User: Which surface of Actinodefensin-associated protein B is this nanobody meant to cover?

Target: MTAPARNPSGRFVLGPRVRLTWLPFGGAVLLNEKTLALAECVEEDAAVMGRLLAGERPDPGDPDVRRVVRDLLTSQWLVVTDEAK

Starting binder: EVQLVESGGGVVQPGRSLRLSCAASGFTLSDYSMHWVRQAPGKGLEWIGNIRFGGRTNYNPSLKSLVTISRDDSTNTLYLQMNSLRAEDTAIYYCARDSKPGGVYTFFIGEADYWGKGTLVTVSS

The two are predicted to dock like this:
């Protein structure tokens, strides 16, 4: 079974009404003002998120990056803009 | 039944200190990460900080040195100490329980599953 190596096209941005707080020693806290969801990212996952928000393409061969991308998108902490135009 | 009840809010002069309490029932406070969040009038929610089940605290850097989070396991109560209060600290202050007990895991599971009703702090000269 071959899992296709796929990156989302477009740019990662914070989901609607999502507030991000970077922690000073690593990590981050995400808060959704609409749903009242609150999540804490461990240092390694927050670093991946920071690179995504900075415009880096996720490495589809890295299972930790794939997990972080999946988790952030599934709960709409991040969304991908369809920026072909 | 899980409940969180904040108290200790009120009117306070600028420059003074105030300690807020969050009384927890229906669960053991020290088994969870606990958060403080506030909302100033007309503003969005602002995360203040947390205390993890192991006692480690993290704070929003914008509030550095102004706040301290602690807990008393014998009374199952979470605290927020606020010092050098300013008018911009006027807000409703909430405590919230992280949904996942124990340690660090996926960031996506950490939805706050219970919130208190909030306590109002008004900083007024």
């Amino acid at each position: 079974m071959t899992a296709p190596a796929r990156n989302p096209s477009g740019r990662f941005v914070l989901g609607p009404r999502v507030r991000l707080t970077w922690l000073p020693f690593g990590g981050a806290v995400l808060l959704n003002e609409k749903t009242l969801a609150l999540a804490e990212c461990v240092e390694e996952d927050a670093a991946v998120m920071g690179r995504l928000l900075a415009g880096e393409r996720p490495d589809p061969g890295d299972p930790d990056v794939r997990r972080v991308v999946r988790d952030l998108l599934t709960s709409q902490w991040l969304v991908v803009t369809d920026e072909a135009k | 039944e899980v409940q969180l009840v904040e108290s200790g809010g009120g009117v306070v002069q600028p420059g003074r200190s105030l300690r807020l309490s969050c009384a927890a029932s229906g669960f053991t406070l020290s088994d969870y990460s606990m958060h403080w969040v506030r909302q100033a009038p007309g503003k969005g929610l602002e995360w203040i900080g947390n205390i993890r089940f192991g006692g480690r605290t993290n704070y929003n850097p914008s509030l550095k040195s102004l706040v301290t989070i602690s807990r008393d396991d014998s009374t199952n109560t979470l605290y927020l100490q606020m010092n050098s209060l300013r008018a911009e600290d006027t807000a409703i202050y909430y405590c919230a329980r992280d949904s996942k007990p124990g340690g660090v895991y996926t960031f996506f599971i950490g939805e706050a599953d219970y919130w208190g009703k909030g306590t109002l702090v008004t900083v007024s000269s």

Model: The site spans target strands carrying T21, L23, V29 to L31 and L36 to C41, nearby loops, and a helical patch around D71, L72 and S75. It mixes hydrophobic side chains with acidic ones. The starting binder, our first parent sequence, has no reliably predicted position on it.

All structures and binding outcomes here come from computation, not experiment. Residues are numbered sequentially along each chain, without an antibody numbering scheme.

User: What do the binder's CDR3 edits V104G and T106V do?

Model: With the parent unplaced, neither old residue has assignable contacts. The candidate ranks about the same and is not kept. G104 makes no consistent contact, and V106 only grazes target E40 and V42.

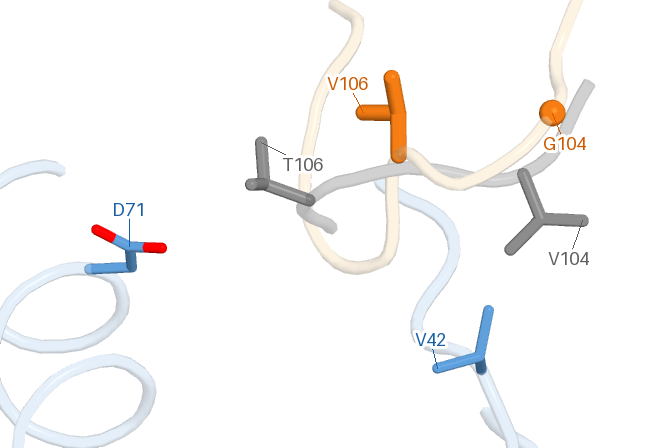
T106V and V104G with target V42 and D71, showing old side chains in gray, new ones in orange and target residues in blue. Only one of the repeated predictions is pictured each time, with dashes for its possible hydrogen bonds; the description keeps to bonds found in a majority of the models.

User: How about H35I, in CDR1?

Model: H35 likewise has no defined partner. This candidate ranks worse and is dropped. Its placement is also uncertain, so contacts cannot explain the difference.

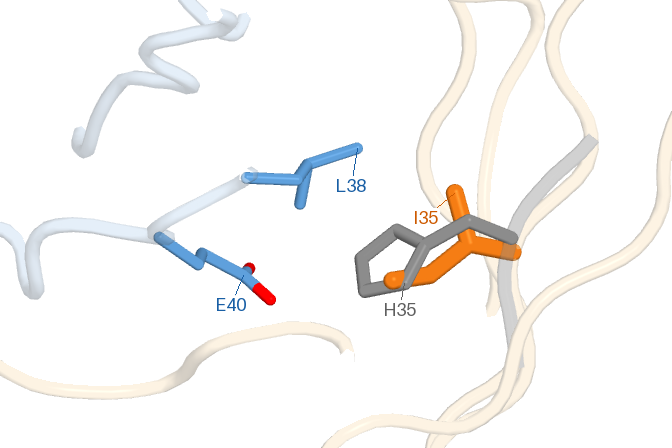
H35I with target L38 and E40.

User: What happens with D98N, F108L, I109S and A112P together?

Model: These CDR3 residues start without known contacts. The candidate is predicted to bind far more tightly and becomes the parent sequence. The L108 backbone hydrogen-bonds to target S75, which S109 also brushes, while N98 and P112 have no stable partners. Removing a charge, trimming hydrophobic bulk and adding a rigid proline may help the loop settle, but no single edit can take the credit.

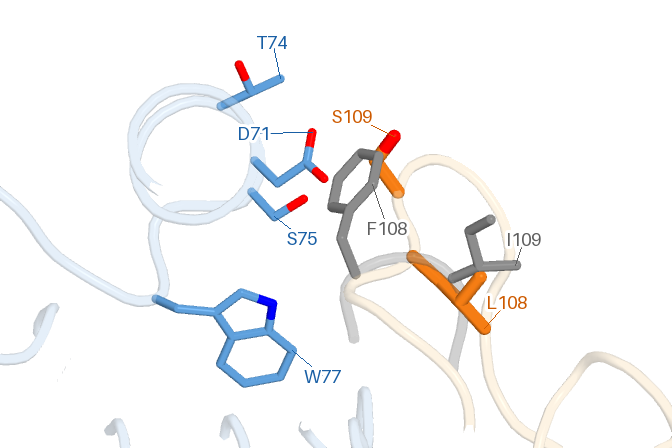
F108L and I109S with target D71, T74, S75 and W77.

User: And H35L with R52H?

Model: In the parent, H35 rests against target L38, and R52 in CDR2 lightly contacts target E40. The pair is strongly disfavored by the calculation and is discarded. The binder no longer has a dependable placement. Losing histidine's polar ring or arginine's reach and charge could be responsible.

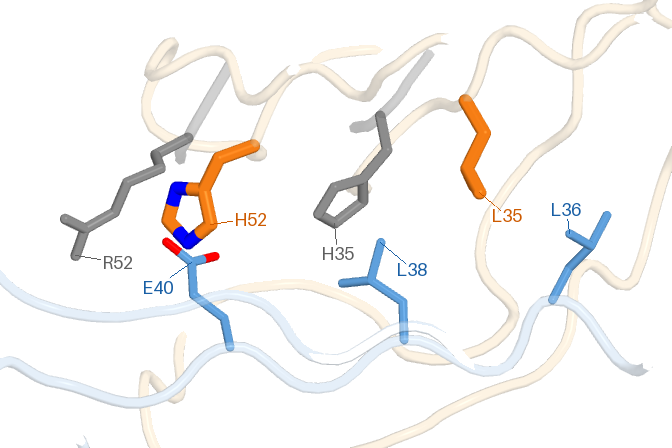
H35L and R52H with target L36, L38 and E40.

User: How does a candidate with S33Y, R52A, Y105R and D113Y fare?

Model: S33 in CDR1 and R52 graze target E40. In CDR3, Y105 skims target E40, C41 and V42, and D113 hydrogen-bonds to the target's L38 backbone. The candidate ranks far worse, so the parent stays.

Y33 now lies against target E40 and R105 against V42. Y113 keeps the hydrogen bond and adds packing on L38, while A52 loses contact. The extra packing may not repay the cost of fitting larger residues and removing the arginine at 52.

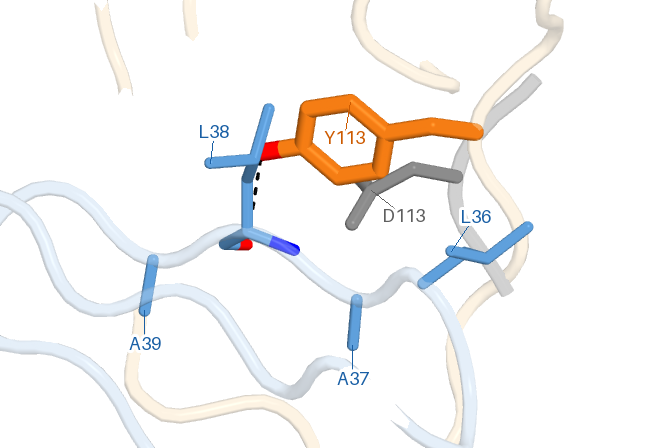
D113Y with target L36, A37, L38 and A39.

User: What about N58E alone?

Model: N58, in CDR2, sits against target L23. The edit is predicted to impair binding and is left out. E58 hardly reaches L23, plausibly because a charged carboxylate prefers water to a leucine surface.

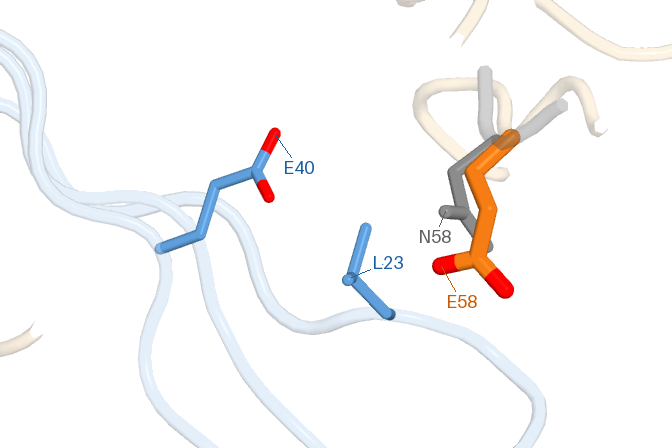
N58E with target L23 and E40.

User: What comes of H35Y plus L108Y?

Model: H35 leans on target L38, and the L108 backbone bonds to target S75. This is a much poorer predicted binder and is set aside. No reliable arrangement emerges, perhaps because one or both tyrosines are too bulky.

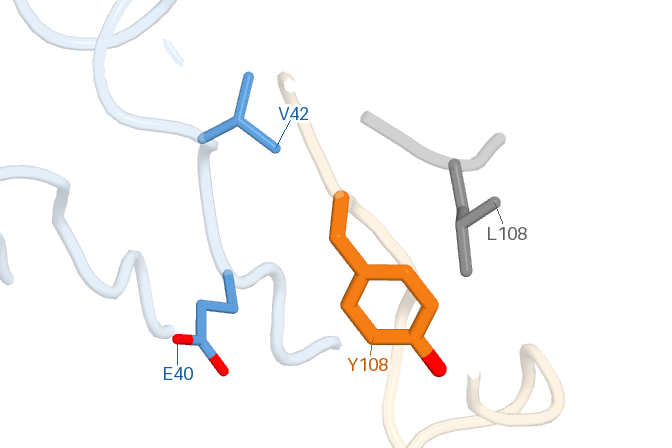
L108Y, overlaid on the parent's pose, with target E40 and V42.

User: Suppose the edits are S33R, R56Y, Y105M and S109R.

Model: The old contacts are all light: S33 with target E40, CDR2's R56 with target F25, Y105 with target E40 to V42, and S109 with target S75. The candidate is predicted to bind far more weakly and is dropped.

R33 and R109 keep the same faint contacts, Y56 has none, and M105 settles against E40. Binder W115 also comes off target L38. These changes do not single out a cause.

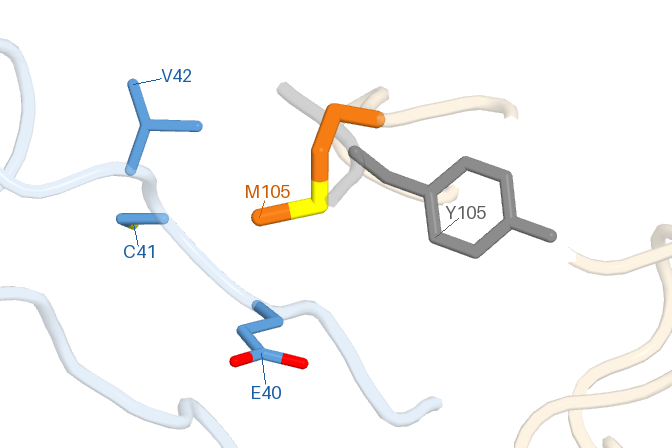
Y105M with target E40, C41 and V42.

User: What does H35I do in the current parent sequence?

Model: Here H35 lies against target L38. The candidate ranks far worse, so histidine stays. This edit alone leaves the binder without a trustworthy pose. Although isoleucine might seem a good neighbor for leucine, the position probably needs histidine's flat shape or its hydrogen bonding.

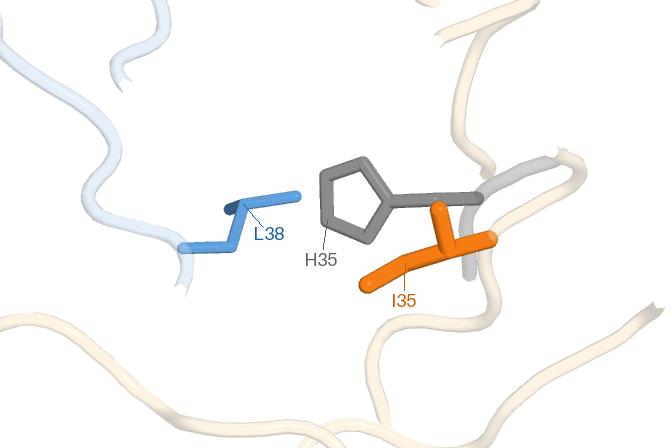
H35I with target L38.

User: And S33K with T106Q?

Model: S33 brushes target E40, and T106 skims target E40, D45 and R67. The pair is predicted to impair binding greatly and is rejected. The placement becomes uncertain, leaving no contacts to interpret. Adding a positive charge near E40 evidently does not guarantee a gain.

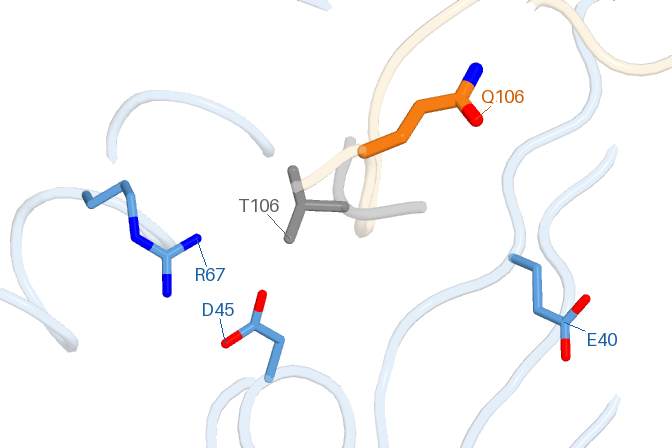
T106Q, overlaid on the parent's pose, with target E40, D45 and R67.

User: How about Y105P?

Model: Y105 has only glancing contact with target E40, C41 and V42. The candidate is a better predicted binder and becomes the parent sequence. P105 fits against E40. Proline restricts the backbone, so it may hold CDR3 in a shape that suits the site.

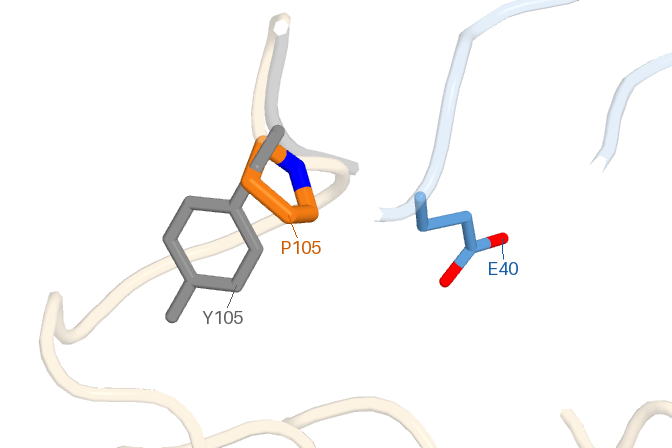
Y105P with target E40.

User: What does S109N do?

Model: S109 just reaches target S75. The candidate ranks far worse, and serine is retained. N109 instead grazes target A39, while binder F107 leaves target L30 and the L108 backbone loses its bond to S75. The edit appears to displace the surrounding loop, so a residue with little contact can still matter.

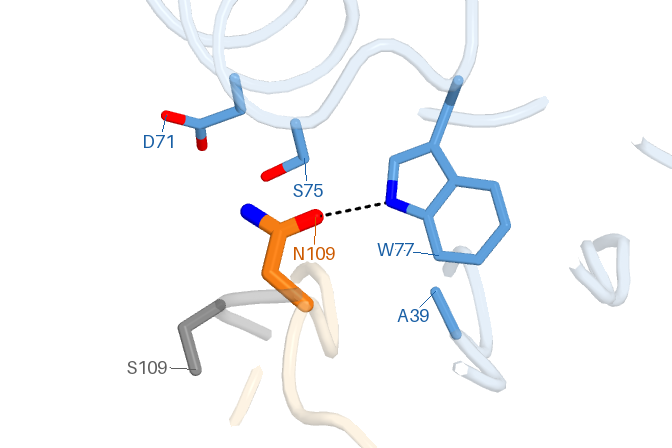
S109N, with the parent overlaid on the candidate's pose, beside target A39, D71, S75 and W77.

User: What about combining H35Y, N58E, T106E and F107E?

Model: H35 rests on target L38, N58 rests on target L23, and T106 brushes target E40. F107 nestles among target L30, C41, D45, D71 and L72. The combination is strongly disfavored by the calculation and is not adopted.

It has no dependable pose. Three added glutamates could be repelled by this acidic surface, though replacing H35 may be damaging enough by itself.

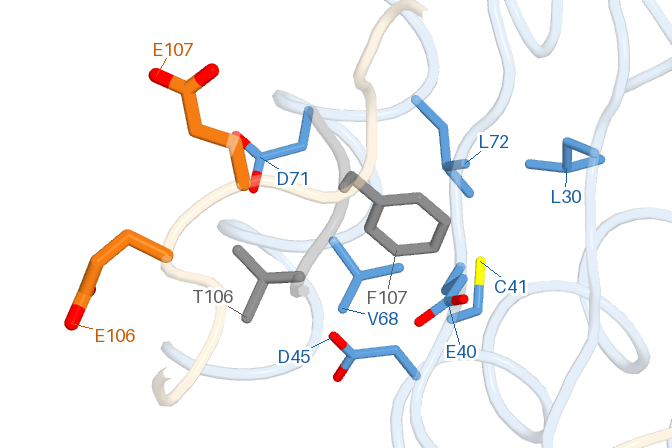
F107E and T106E with target L30, E40, C41, D45, D71 and L72.

User: And R52Y, A96M, L108D and E111S?

Model: In this parent, R52 forms a salt bridge with target E40, and the L108 backbone bonds to target S75. In CDR3, A96 and E111 graze target L38 and A37, respectively. The candidate is predicted to bind more weakly, so the parent stands.

Y52 only brushes E40, D108 only brushes target W77, and S111 has no lasting contact. M96 presses against L38, and binder S33 and H35 gain hydrogen bonds to E40. However, binder N58 leaves target L23, and binder N98 and W115 lose their hold on L38. The losses, including the salt bridge, seem to outweigh the gains.

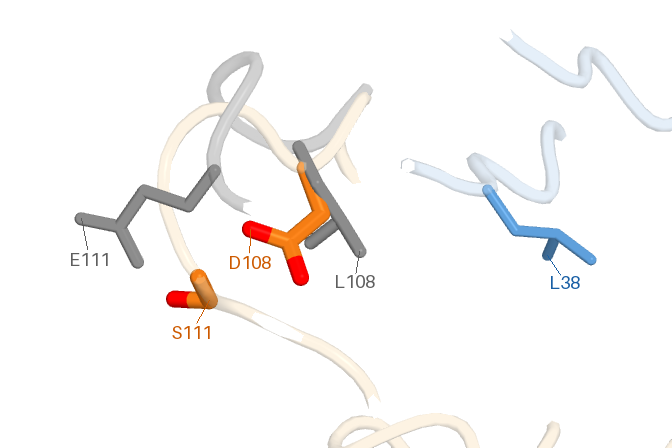
L108D and E111S with target L38.

User: What happens with F107R and D113A?

Model: F107 lies among target L30, C41, D45, D71 and L72. D113 pairs backbone to backbone with target L36 and also hydrogen-bonds to the target's L38 backbone. The candidate is predicted to bind more tightly and becomes the parent sequence.

R107 merely grazes D71, and A113 keeps the L36 bond. Binder S33 and H35 gain hydrogen bonds to target E40, and L108 settles against target C41, although binder N98 and W115 give up contacts with L38. Both edits make the binder less negative, which may suit the acidic site, but their effects cannot be separated.

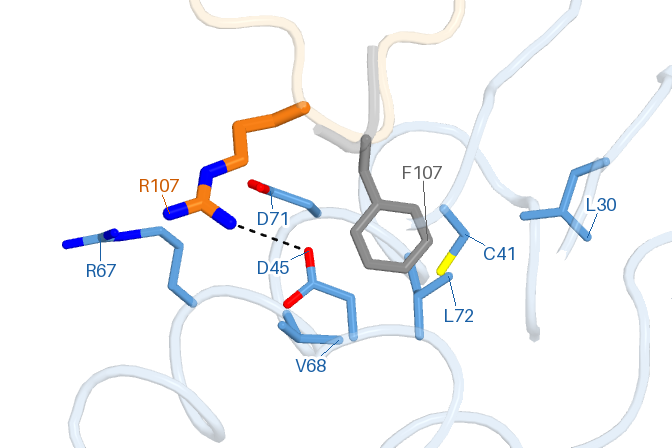
F107R with target L30, C41, D45, D71 and L72.

User: How does T106N fare?

Model: T106 has no persistent target contact at this point. Predicted binding is essentially unchanged, so threonine stays. N106 meets target V42 and hydrogen-bonds to target D45. That bond may do little more than replace bonds to water.

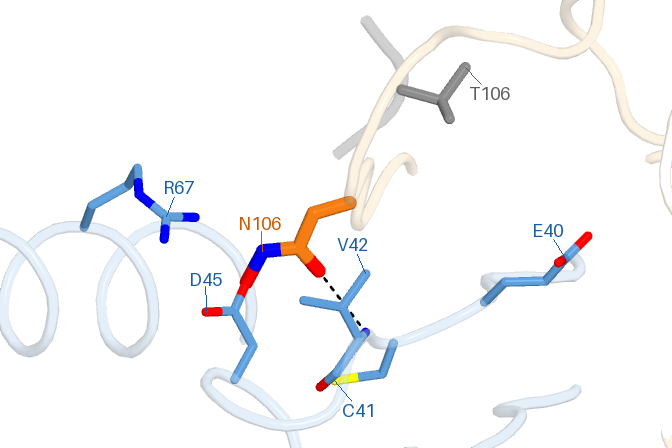
T106N, with the parent overlaid on the candidate's pose, beside target E40, C41, V42, D45 and R67.

User: What about E111V?

Model: E111 skims target A37 and L38. The candidate ranks about level with the parent and is not carried forward. V111 makes the same light contacts, suggesting that the charge here matters little.

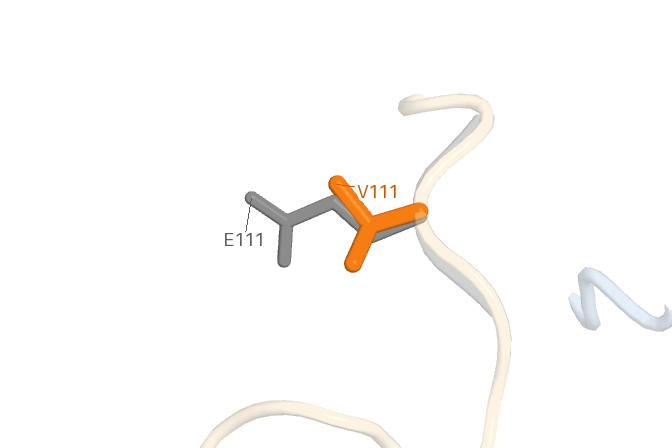
A close-up of E111V.

User: And A113I?

Model: A113 shares a backbone hydrogen bond with target L36. The candidate is a poorer predicted binder, so alanine remains. I113 lies against target L38, but the L36 bond disappears. Binder S33 and H35 also lose their bonds to target E40, and binder L45 comes off target L31. The branched side chain probably pushes the binder out of alignment.

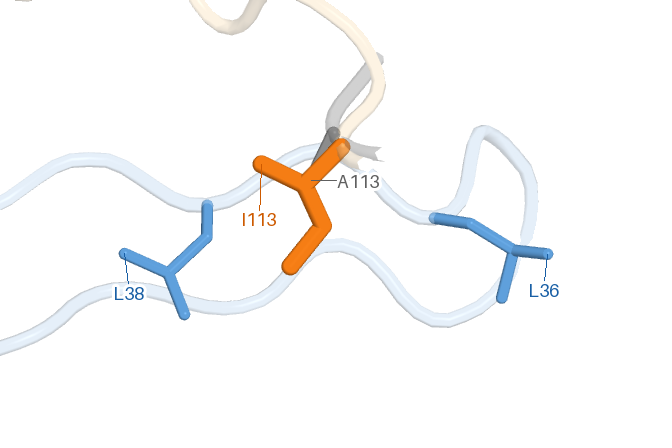
A113I with target L36 and L38.

User: What do E111K and P112G do together?

Model: E111 brushes target A37 and L38, and P112 brushes target T35, L36 and A37. The candidate ranks worse and is dropped. Neither new residue keeps a stable contact. Binder H35 loses its hydrogen bond to target E40, and the binder's G110 backbone loses its bond to target S75. Glycine may loosen the loop, though the lysine could contribute too.

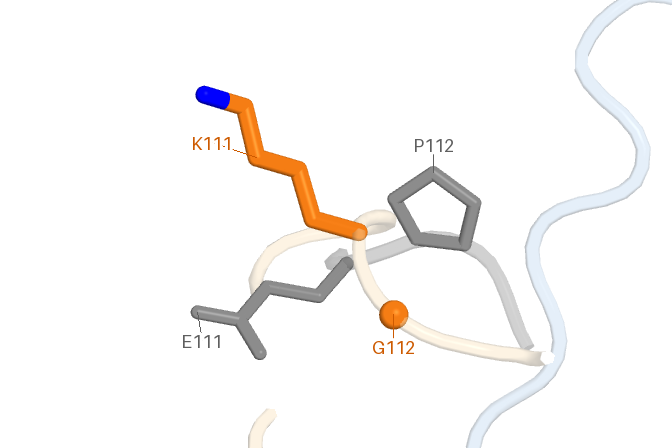
P112G and E111K, with the parent overlaid on the candidate's pose.

User: Which design ranks best overall?

Model: It is the one carrying D98N, Y105P, F107R, F108L, I109S, A112P and D113A. It is predicted to bind far more tightly than the start, with a confidently modelled interface.

Final binder: EVQLVESGGGVVQPGRSLRLSCAASGFTLSDYSMHWVRQAPGKGLEWIGNIRFGGRTNYNPSLKSLVTISRDDSTNTLYLQMNSLRAEDTAIYYCARNSKPGGVPTRLSGEPAYWGKGTLVTVSS

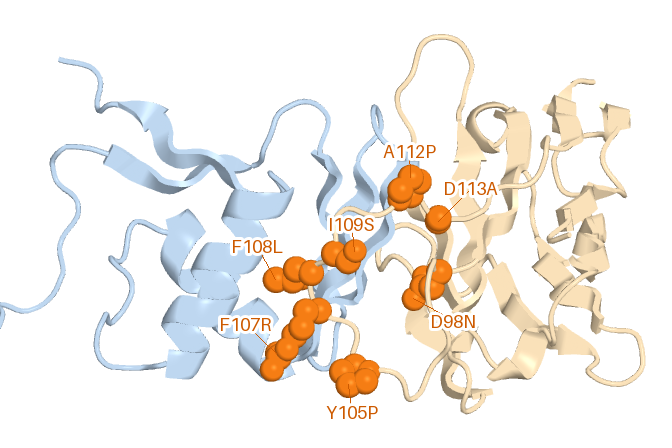
The whole final complex, with the target pale blue, the binder pale orange and side chains that differ from the start as orange spheres.

User: So what does this target want from a binder?

Model: The predictions favor a polar cluster around target E40, with hydrogen bonds from binder S33, H35, N50 and N98 and a salt bridge from R52. Histidine at 35, which also covers target L38, has the most direct support.

On the target's strands, they favor large hydrophobic framework residues: binder L45 against target L31, W47 against target T21, L23 and V29, and W115 against target L31 and L36. Neutral binder N58 and N60 cover target L23 and T21.

CDR3 appears to need a shape that lets its backbone make hydrogen bonds. Binder L108 bonds to target S75 and W77 while packing against C41, D71 and L72. Binder G110 bonds to target S75, and A113 to target L36. The favored loop has prolines at 105 and 112 and small side chains at 109 and 113, with some latitude at 106 and 111.

The predictions argue against replacing H35, putting glutamate at 58 or enlarging 109 or 113. Less directly, they discourage removing R52, enlarging 33 or adding acidic residues at 106 to 108. Above all, they favor preserving the E40 cluster and the backbone bonds over adding isolated contacts.